The target is a four helix bundle protein from Candidatus Amesbacteria.

Target sequence: MNKKVFTNQLLRSTTSIGANFEEATESQTGKDVIYKLSVVKKEAKENLYWLDLISEAFPVLKVNCATLLQENVELIRIFASIISKKKANLNY

Starting minibinder: EDEEILYALASTEAFIRFVRSGRPSREAFDRNIDVLEYVREAFRDGGDDEAAERLQRLIEIARRLR

Backbone model:
């Protein structure tokens, strides 16, 4: 498989995380914040997929992938918590 | 070669750490920006203008969120 595919996919997903996170910070409504953060979470999960594939294809990079995988897992957990709290607040 | 994947991993890590922290120290922010700028230039030097453009977008996003 072309190494450029892995590079492009990681950078694409990370750019999407950045763009949607920025849009969430600029949002005027709680519903729009929830939607944008849900996209961030989805893209962070996409990074997990690509990191697993890179780790399998390039064993020499296993440690690098594991470190970044953990960062993405923590991001997913943080945004799941924020989303949950914002959903509860909207019900008021 | 394998360096391009390492560059993608390093820049992704730097940016994800920025987003995860929420309110990084000035030193942490500057360090993460330095990584992104270094990788952008590495992709430019290697002729991967598309990857370099993605890095530029990440830098711009990080600076606006500051």
């Amino acid at each position: 498989m072309n190494k450029k595919v892995f590079t492009n996919q990681l950078l694409r997903s990370t750019t999407s995380i950045g763009a949607n996170f920025e849009e969430a910070t600029e949002s005027q409504t709680g519903k729009d914040v929830i939607y944008k953060l849900s996209v961030v979470k989805k893209e962070a999960k996409e990074n997990l997929y690509w990191l697993d594939l890179i780790s399998e294809a390039f064993p020499v990079l296993k440690v690098n992938c594991a470190t970044l995988l953990q960062e993405n897992v923590e991001l997913i957990r943080i945004f799941a918590s924020i989303i949950s709290k914002k959903k509860a607040n909207l019900n008021y | 070669e394998d360096e391009e994947i390492l560059y993608a991993l390093a820049s992704t890590e730097a940016f994800i750490r920025f987003v995860r922290s929420g309110r990084p120290s000035r030193e942490a922010f500057d360090r993460n920006i330095d990584v992104l700028e270094y990788v952008r230039e590495a992709f430019r030097d290697g002729g991967d203008d598309e990857a370099a453009e993605r890095l530029q977008r990440l830098i711009e996003i990080a600076r606006r969120l500051r």

All structures and binding effects here are computed rather than measured, and may be mistaken.

The first step makes two swaps in the binder's first helix: I to L at position 5 and L to E at position 6. I5 rests against the target's K3, I54, F58 and L61, while L6 only grazes its L61 and N64. The pair ranks better and becomes the baseline. L5 trades K3 for the target's F6, and E6 settles against L61. Leucine's shape may suit this hydrophobic patch, though either swap could be responsible.

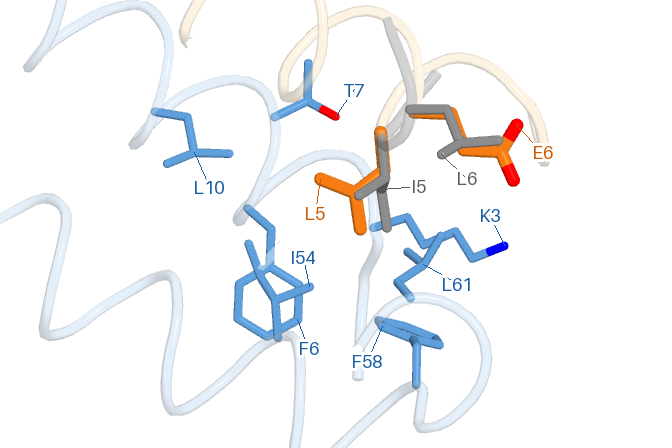
I to L at 5 and L to E at 6 near the target's F6, I54, F58 and L61, with old side chains gray, new ones orange and target residues blue. Each close-up shows one of several predicted models, with close polar atoms joined by dashes; the description keeps to bonds found in a majority of the models.

Next come D to N at position 2, L to I at 9, E to L at 13 and R to K at 20. On the target, D2 forms a salt bridge with K3, L9 touches L10 and C65, E13 sits near the like-charged E71, and R20 pairs with E71 while touching E74, L75 and I78. Predicted affinity rises, and all four carry forward. N2 hydrogen-bonds to K3, I9 meets N64 and L68, L13 covers T67, L68 and E71, and K20 bridges both glutamates. Replacing charge repulsion with nonpolar contact plausibly contributes.

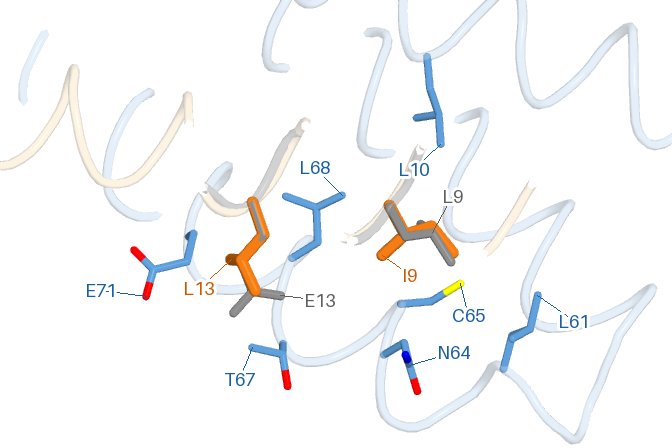
L to I at 9 and E to L at 13, with the target's N64, T67, L68 and E71.

Step 3 tries S to Q at position 11, L to I at 13, F to V at 15 and R to M at 64. S11 brushes the target's L11, L13 covers its T67, L68 and E71, F15 lies over T14 and G18, and R64 pairs with E22. The variant ranks far worse. It has no reliably modelled placement, so lost aromatic bulk and a lost salt bridge are only suspects.

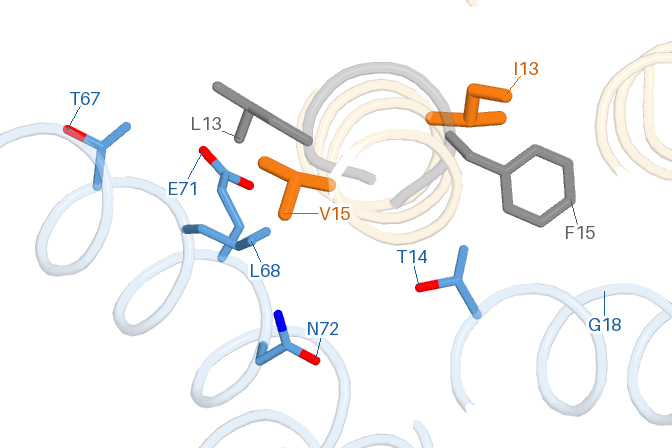
L to I at 13 and F to V at 15, overlaid on the earlier pose near the target's T14, G18 and L68.

Step 4 combines E to S at position 1, T to S at 12, D to N at 48 and R to L at 54. E1 makes a backbone hydrogen bond with the target's K3, T12 hydrogen-bonds to its T14 and touches L68, D48 grazes K4, and R54 lies against L11 and R12. The result is superior by the score and is the new baseline. S1 and S12 keep the old contacts, N48 rests on K4, and L54 adds T15. Both N48 and the binder's E50 now hydrogen-bond to the target's N8. These bonds may help, as may moving a positive charge away from the target's R12.

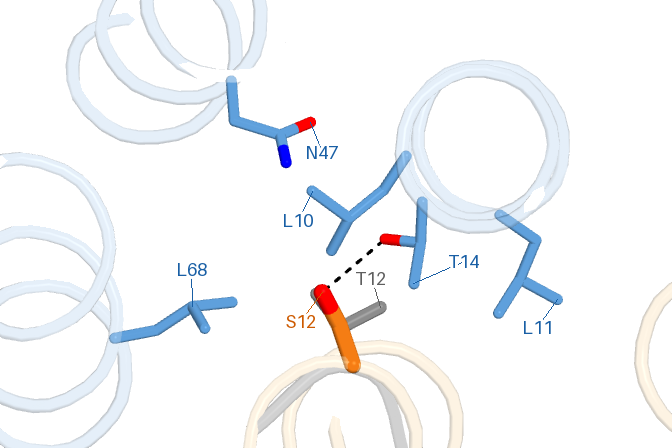
T to S at 12 beside the target's T14 and L68.

Step 5 swaps L to F at position 5, I to M at 9, N to P at 48 and L to I at 54. On the target, L5 fills the patch around F6, I9 meets N64 and L68, N48 bonds to N8, and L54 spans L11, R12 and T15. Predicted affinity falls sharply, and the complex cannot be modelled with confidence. Phenylalanine might crowd the patch, and proline cannot replace asparagine's hydrogen bond.

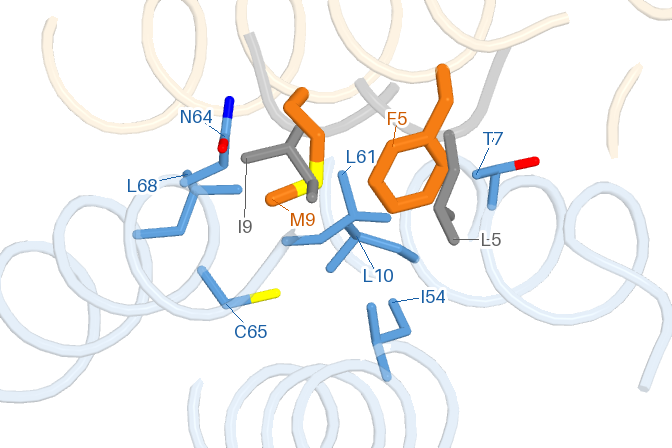
L to F at 5 and I to M at 9, facing the target's I54, L61 and L68.

The sixth step takes N to S at position 2, I to V at 16, I to D at 61 and L to Y at 65. N2 contacts the target's K3 and L61, I16 its I17, E71 and L75, I61 its G18 and A19, and L65 its F21 and E22. This design is far inferior by the score. S2 and D61 hardly reach their partners, V16 keeps only E71, and Y65 only F21. Contact thinning along the whole interface is the likely cost.

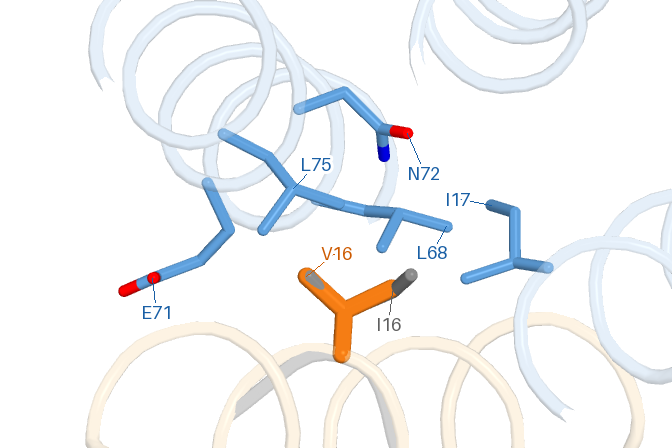
I to V at 16 near the target's I17, E71 and L75.

In step 7, the swaps are E to Q at position 4 and S to A at 11, residues that just skim the target's T7 and L11 respectively. The ranking is essentially unchanged, so the baseline stays. Q4 remains marginal and A11 makes no lasting contact, suggesting that both positions are peripheral.

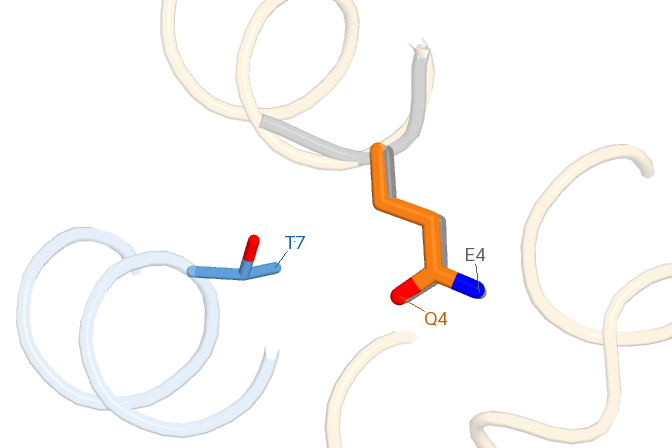
E to Q at 4 next to the target's T7.

Step 8 pairs R to K at position 17 with A to D at 28. R17 forms a salt bridge with the target's E71, while A28, in the second helix, is off the interface. Predicted affinity holds level. K17 still touches E71 without the bridge, which therefore seems dispensable, and D28 stays out of contact.

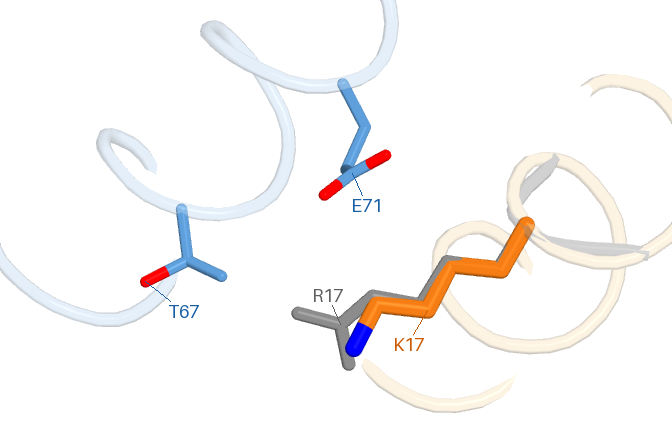
R to K at 17 with the target's T67 and E71.

Step 9 brings N to V at position 2, S to E at 12, V to T at 19 and K to R at 20. On the target, N2 bonds to K3, S12 bonds to T14, V19 touches F21, and K20 reaches E71, E74 and I78. The design ranks much worse. E12 adds hydrogen bonds to the target's N47 and N72, and T19 keeps F21, but V2 loses its bond and R20 retains only E71. Burying a charge at position 12 may cost more than the new bonds repay.

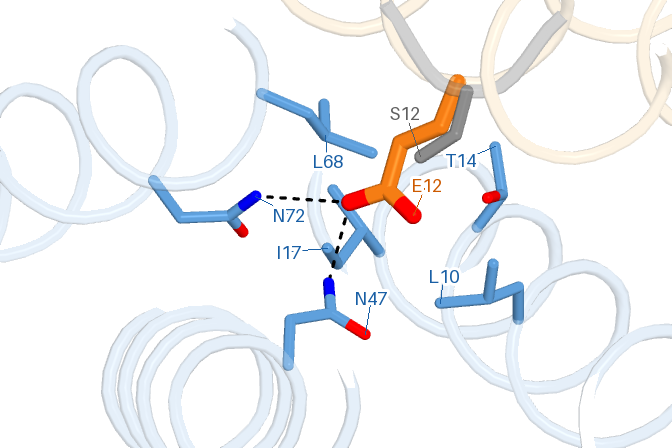
S to E at 12 among the target's T14, N47, L68 and N72.

Step 10 tests E to R at position 6, N to E at 48, A to R at 51 and L to I at 54. E6 touches the target's L61, N48 its K4 and N8, and L54 its L11, R12 and T15, while A51 skims T7, N8 and L11. Predicted affinity falls. R6 keeps L61, and R51 lies along T7 and L11 and bonds to N8. However, the binder's positions 48 and 50 both lose their N8 bonds, and I54 holds only L11, which probably outweighs the gains.

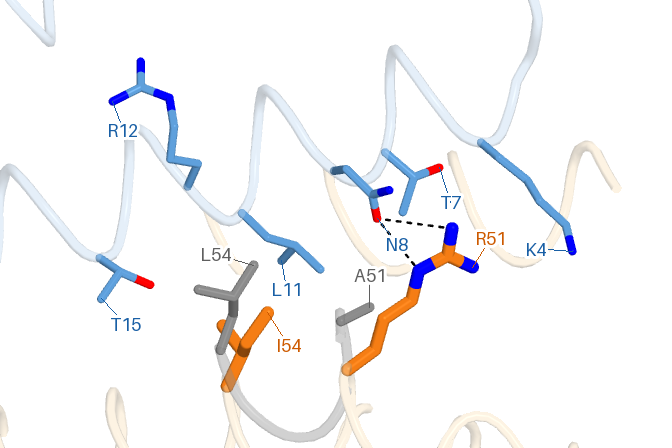
A to R at 51 and L to I at 54, near the target's T7, N8 and L11.

For step 11, the swaps are A to I at position 8, E to P at 50, I to V at 61 and L to A at 65. On the target, A8 sits against T7 and L11, E50 engages N8 and R12, I61 covers G18 and A19, and L65 meets F21 and E22. The variant is inferior by a wide margin in score. I8 adds L10 and V61 trades A19 for E22, but P50 leaves the interface and A65 scarcely reaches F21. The binder's F43 also loses T7 and L11, perhaps displaced by the bulkier I8.

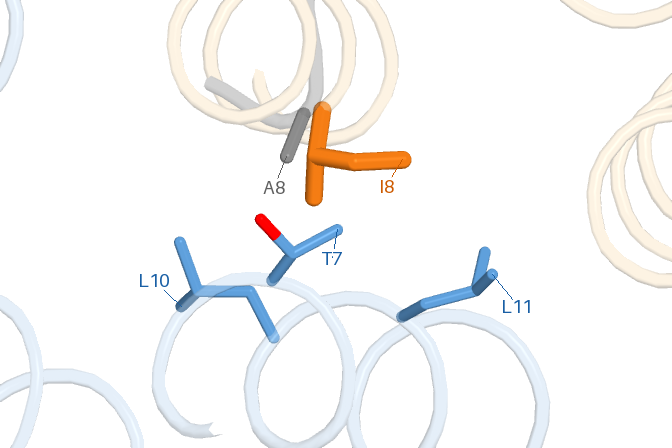
A to I at 8 against the target's T7, L10 and L11.

Step 12 joins E to Q at position 4 with R to K at 17. E4 grazes the target's T7, and R17 pairs with its E71. The score shows no real difference. Q4 stays at the margin and K17 touches E71 without a salt bridge, so neither original side chain appears critical.

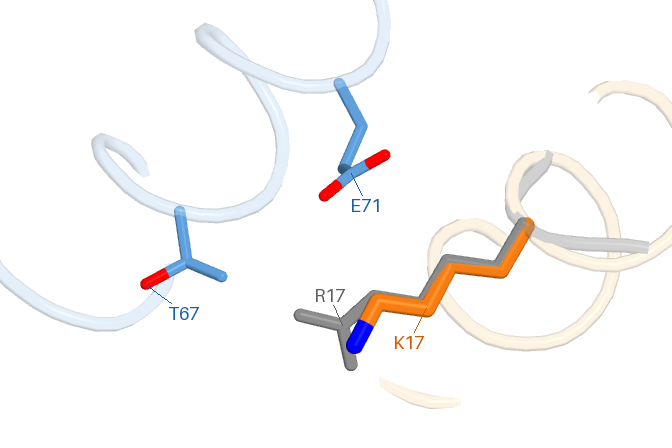
R to K at 17 beside the target's T67 and E71.

Step 13 again tries R to K at position 17, now with V to I at 19. R17 bridges to the target's E71, and V19 leans on its F21. This variant ranks level with the baseline. K17 and I19 keep those neighbours, minus the bridge, and the extra methylene apparently finds nothing new to cover.

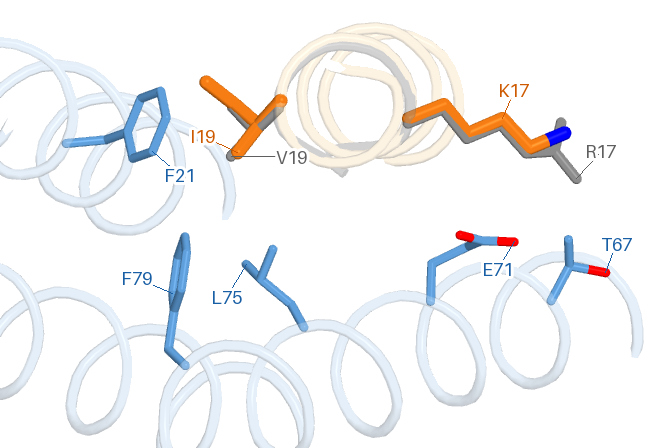
V to I at 19 and R to K at 17, with the target's F21 and E71.

Step 14 applies A to L at position 8, F to Y at 15, K to L at 20 and E to A at 50. A8 touches the target's T7 and L11, F15 its T14 and G18, K20 pairs with E71 and E74, and E50 engages N8 and R12. Predicted affinity drops steeply, and no dependable binding geometry emerges. Removing charge pairs while enlarging closely fitted residues could explain this.

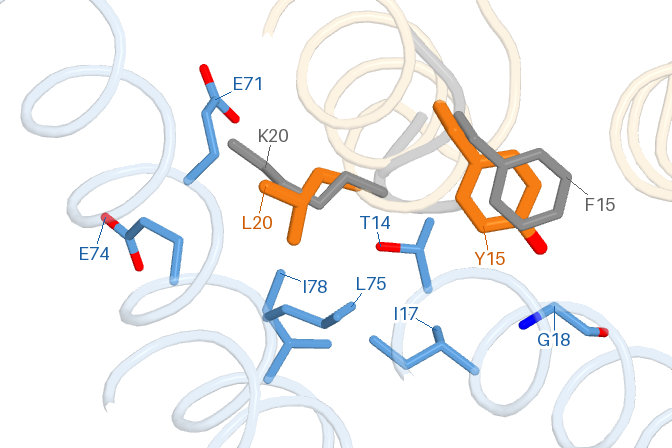
K to L at 20 and F to Y at 15, near the target's T14, G18, E71 and E74.

Step 15 groups R to K at position 17, E to D at 41, L to A at 58 and L to M at 65. R17 pairs with the target's E71, E41 is off the interface, L58 touches T14 and T15, and L65 meets F21 and E22. The ranking hardly moves. K17 keeps E71 without the bridge, D41 stays clear, and M65 preserves leucine's contacts. A58 only skims T15, but a new backbone hydrogen bond between the binder's L54 and that threonine may compensate.

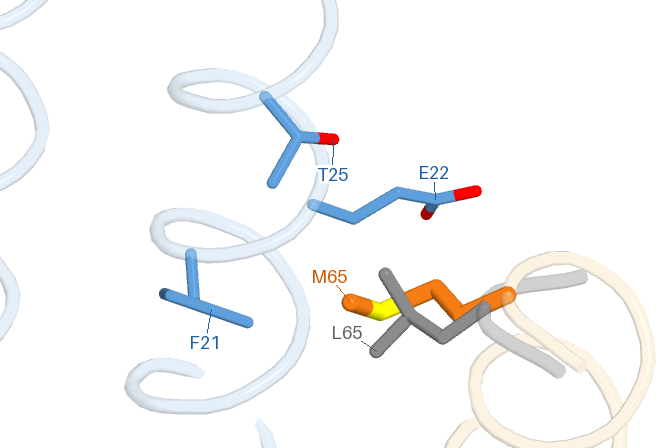
L to M at 65 by the target's F21, E22 and T25.

In step 16, E to Q at position 4 accompanies S to D at 21. E4 brushes the target's T7, and S21 has no persistent partner. Predicted affinity stays much the same. Neither replacement gains a contact, so charge at these edges seems to matter little.

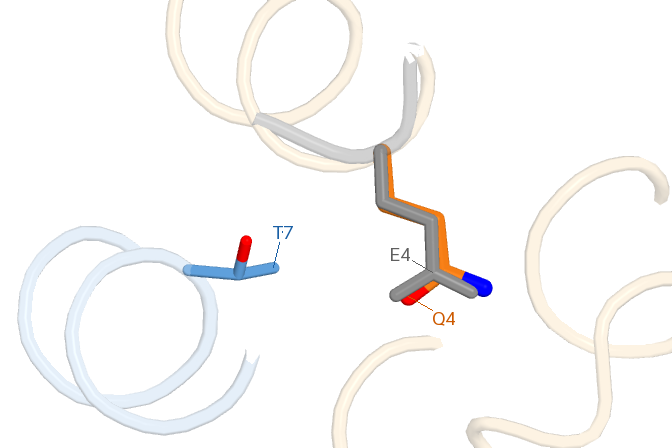
E to Q at 4 alongside the target's T7.

Step 17 swaps V to H at position 19 and L to M at 54. V19 touches the target's F21, and L54 spans its L11, R12 and T15. The pair ranks far worse. H19 keeps F21, while M54 abandons R12 and T15 for N8, and the binder's N48 and E50 both lose their bonds to N8. Methionine may intrude on that network, though the more polar histidine could also be costly.

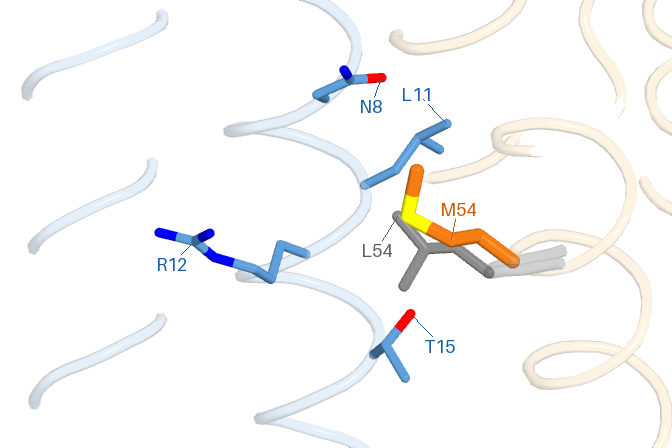
L to M at 54 among the target's N8, L11, R12 and T15.

Step 18 uses E to Q at position 4, F to L at 43, L to D at 58 and R to K at 63. On the target, E4 skims T7, F43 covers T7 and L11, and L58 touches T14 and T15, while R63 has no regular partner. The design is comparable by the score and is not kept. Q4 and K63 stay peripheral and L43 nearly loses contact, but D58 hydrogen-bonds to T15, possibly offsetting the lost packing.

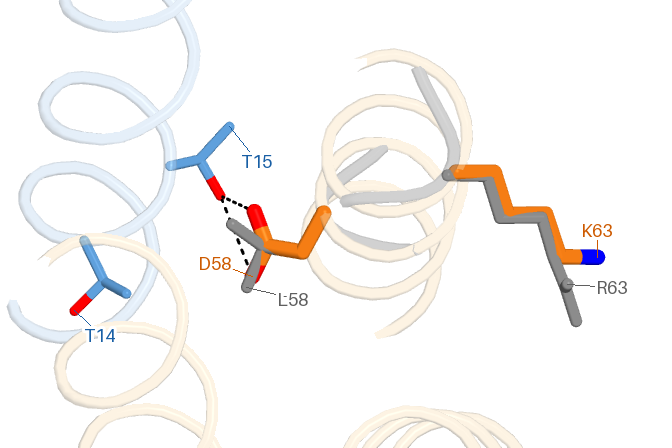
L to D at 58 and R to K at 63, with the target's T14 and T15.

Step 19 makes the swaps S to Q at position 1, L to I at 54, L to Y at 58 and R to M at 64. S1 bonds through the backbone with the target's K3, L54 spans L11, R12 and T15, L58 touches T14 and T15, and R64 pairs with E22. Predicted affinity falls a long way. Q1 keeps its bond and Y58 adds one to the backbone of L11, but I54 retains only L11 and M64 touches E22 without a salt bridge. Those losses probably count, and tyrosine may also be too bulky.

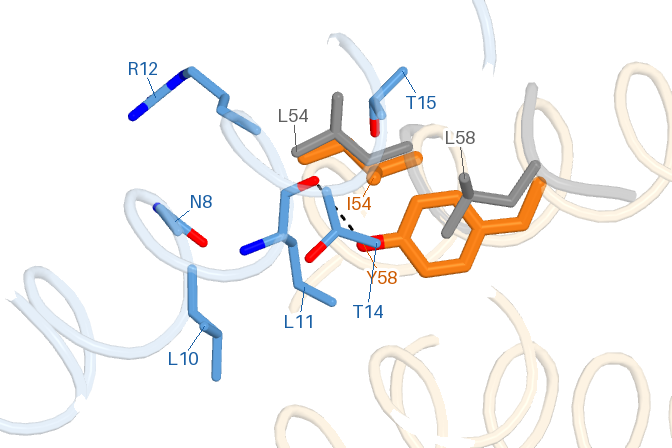
L to Y at 58 and L to I at 54, near the target's L11, R12, T14 and T15.

The best design is the baseline from step 4, which carries the swaps of steps 1, 2 and 4. It ranks far better than the start and has a confidently predicted interface.

Final sequence: SNEELEYAIASSLAFIRFVKSGRPSREAFDRNIDVLEYVREAFRDGGNDEAAELLQRLIEIARRLR

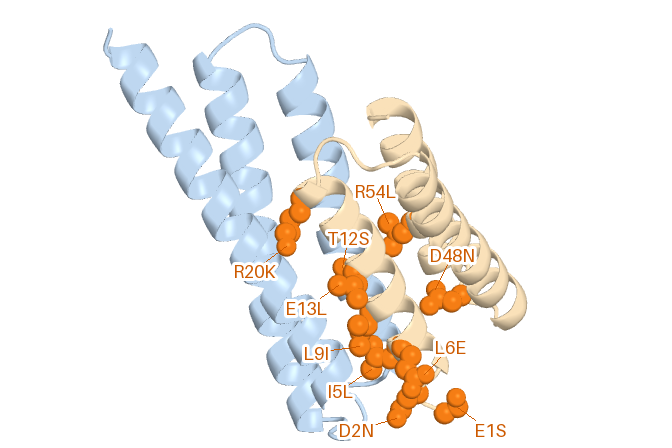
The final complex, with the target pale blue, the binder pale orange and side chains that differ from the start as orange spheres.

The predictions favor a mostly nonpolar first helix with polar anchors, although grouped swaps leave individual contributions uncertain. The binder's L5 fills the target's patch of F6, I54, F58 and L61, its I9 and L13 cover the target's L68, and its I16 reaches I17 and L75. F15 lies over the target's T14 and G18, and V or I at position 19 meets F21. The close-fitting positions appear to prefer small residues, with alanine at 8 and serine at 12.

In the third helix, the favored choices are leucine at 54 over the target's L11, R12 and T15, isoleucine at 61 over G18 and A19, and leucine or methionine at 65 against F21. The polar anchors pair the binder's N2 with K3, K20 with E71 and E74, N48 with N8, E50 with N8 and R12, and R64 with E22. Binder positions 4, 17, 21, 28, 41 and 63 tolerate the swaps tried, and 58 accepts alanine or aspartate in the combinations tested.

The predictions argue against an acid at position 13 beside the target's E71, bulk at 8, isoleucine or methionine at 54, and swaps that break the hydrogen bonds to the target's N8. Extra hydrogen bonds elsewhere do not appear to rescue a design that gives up these contacts.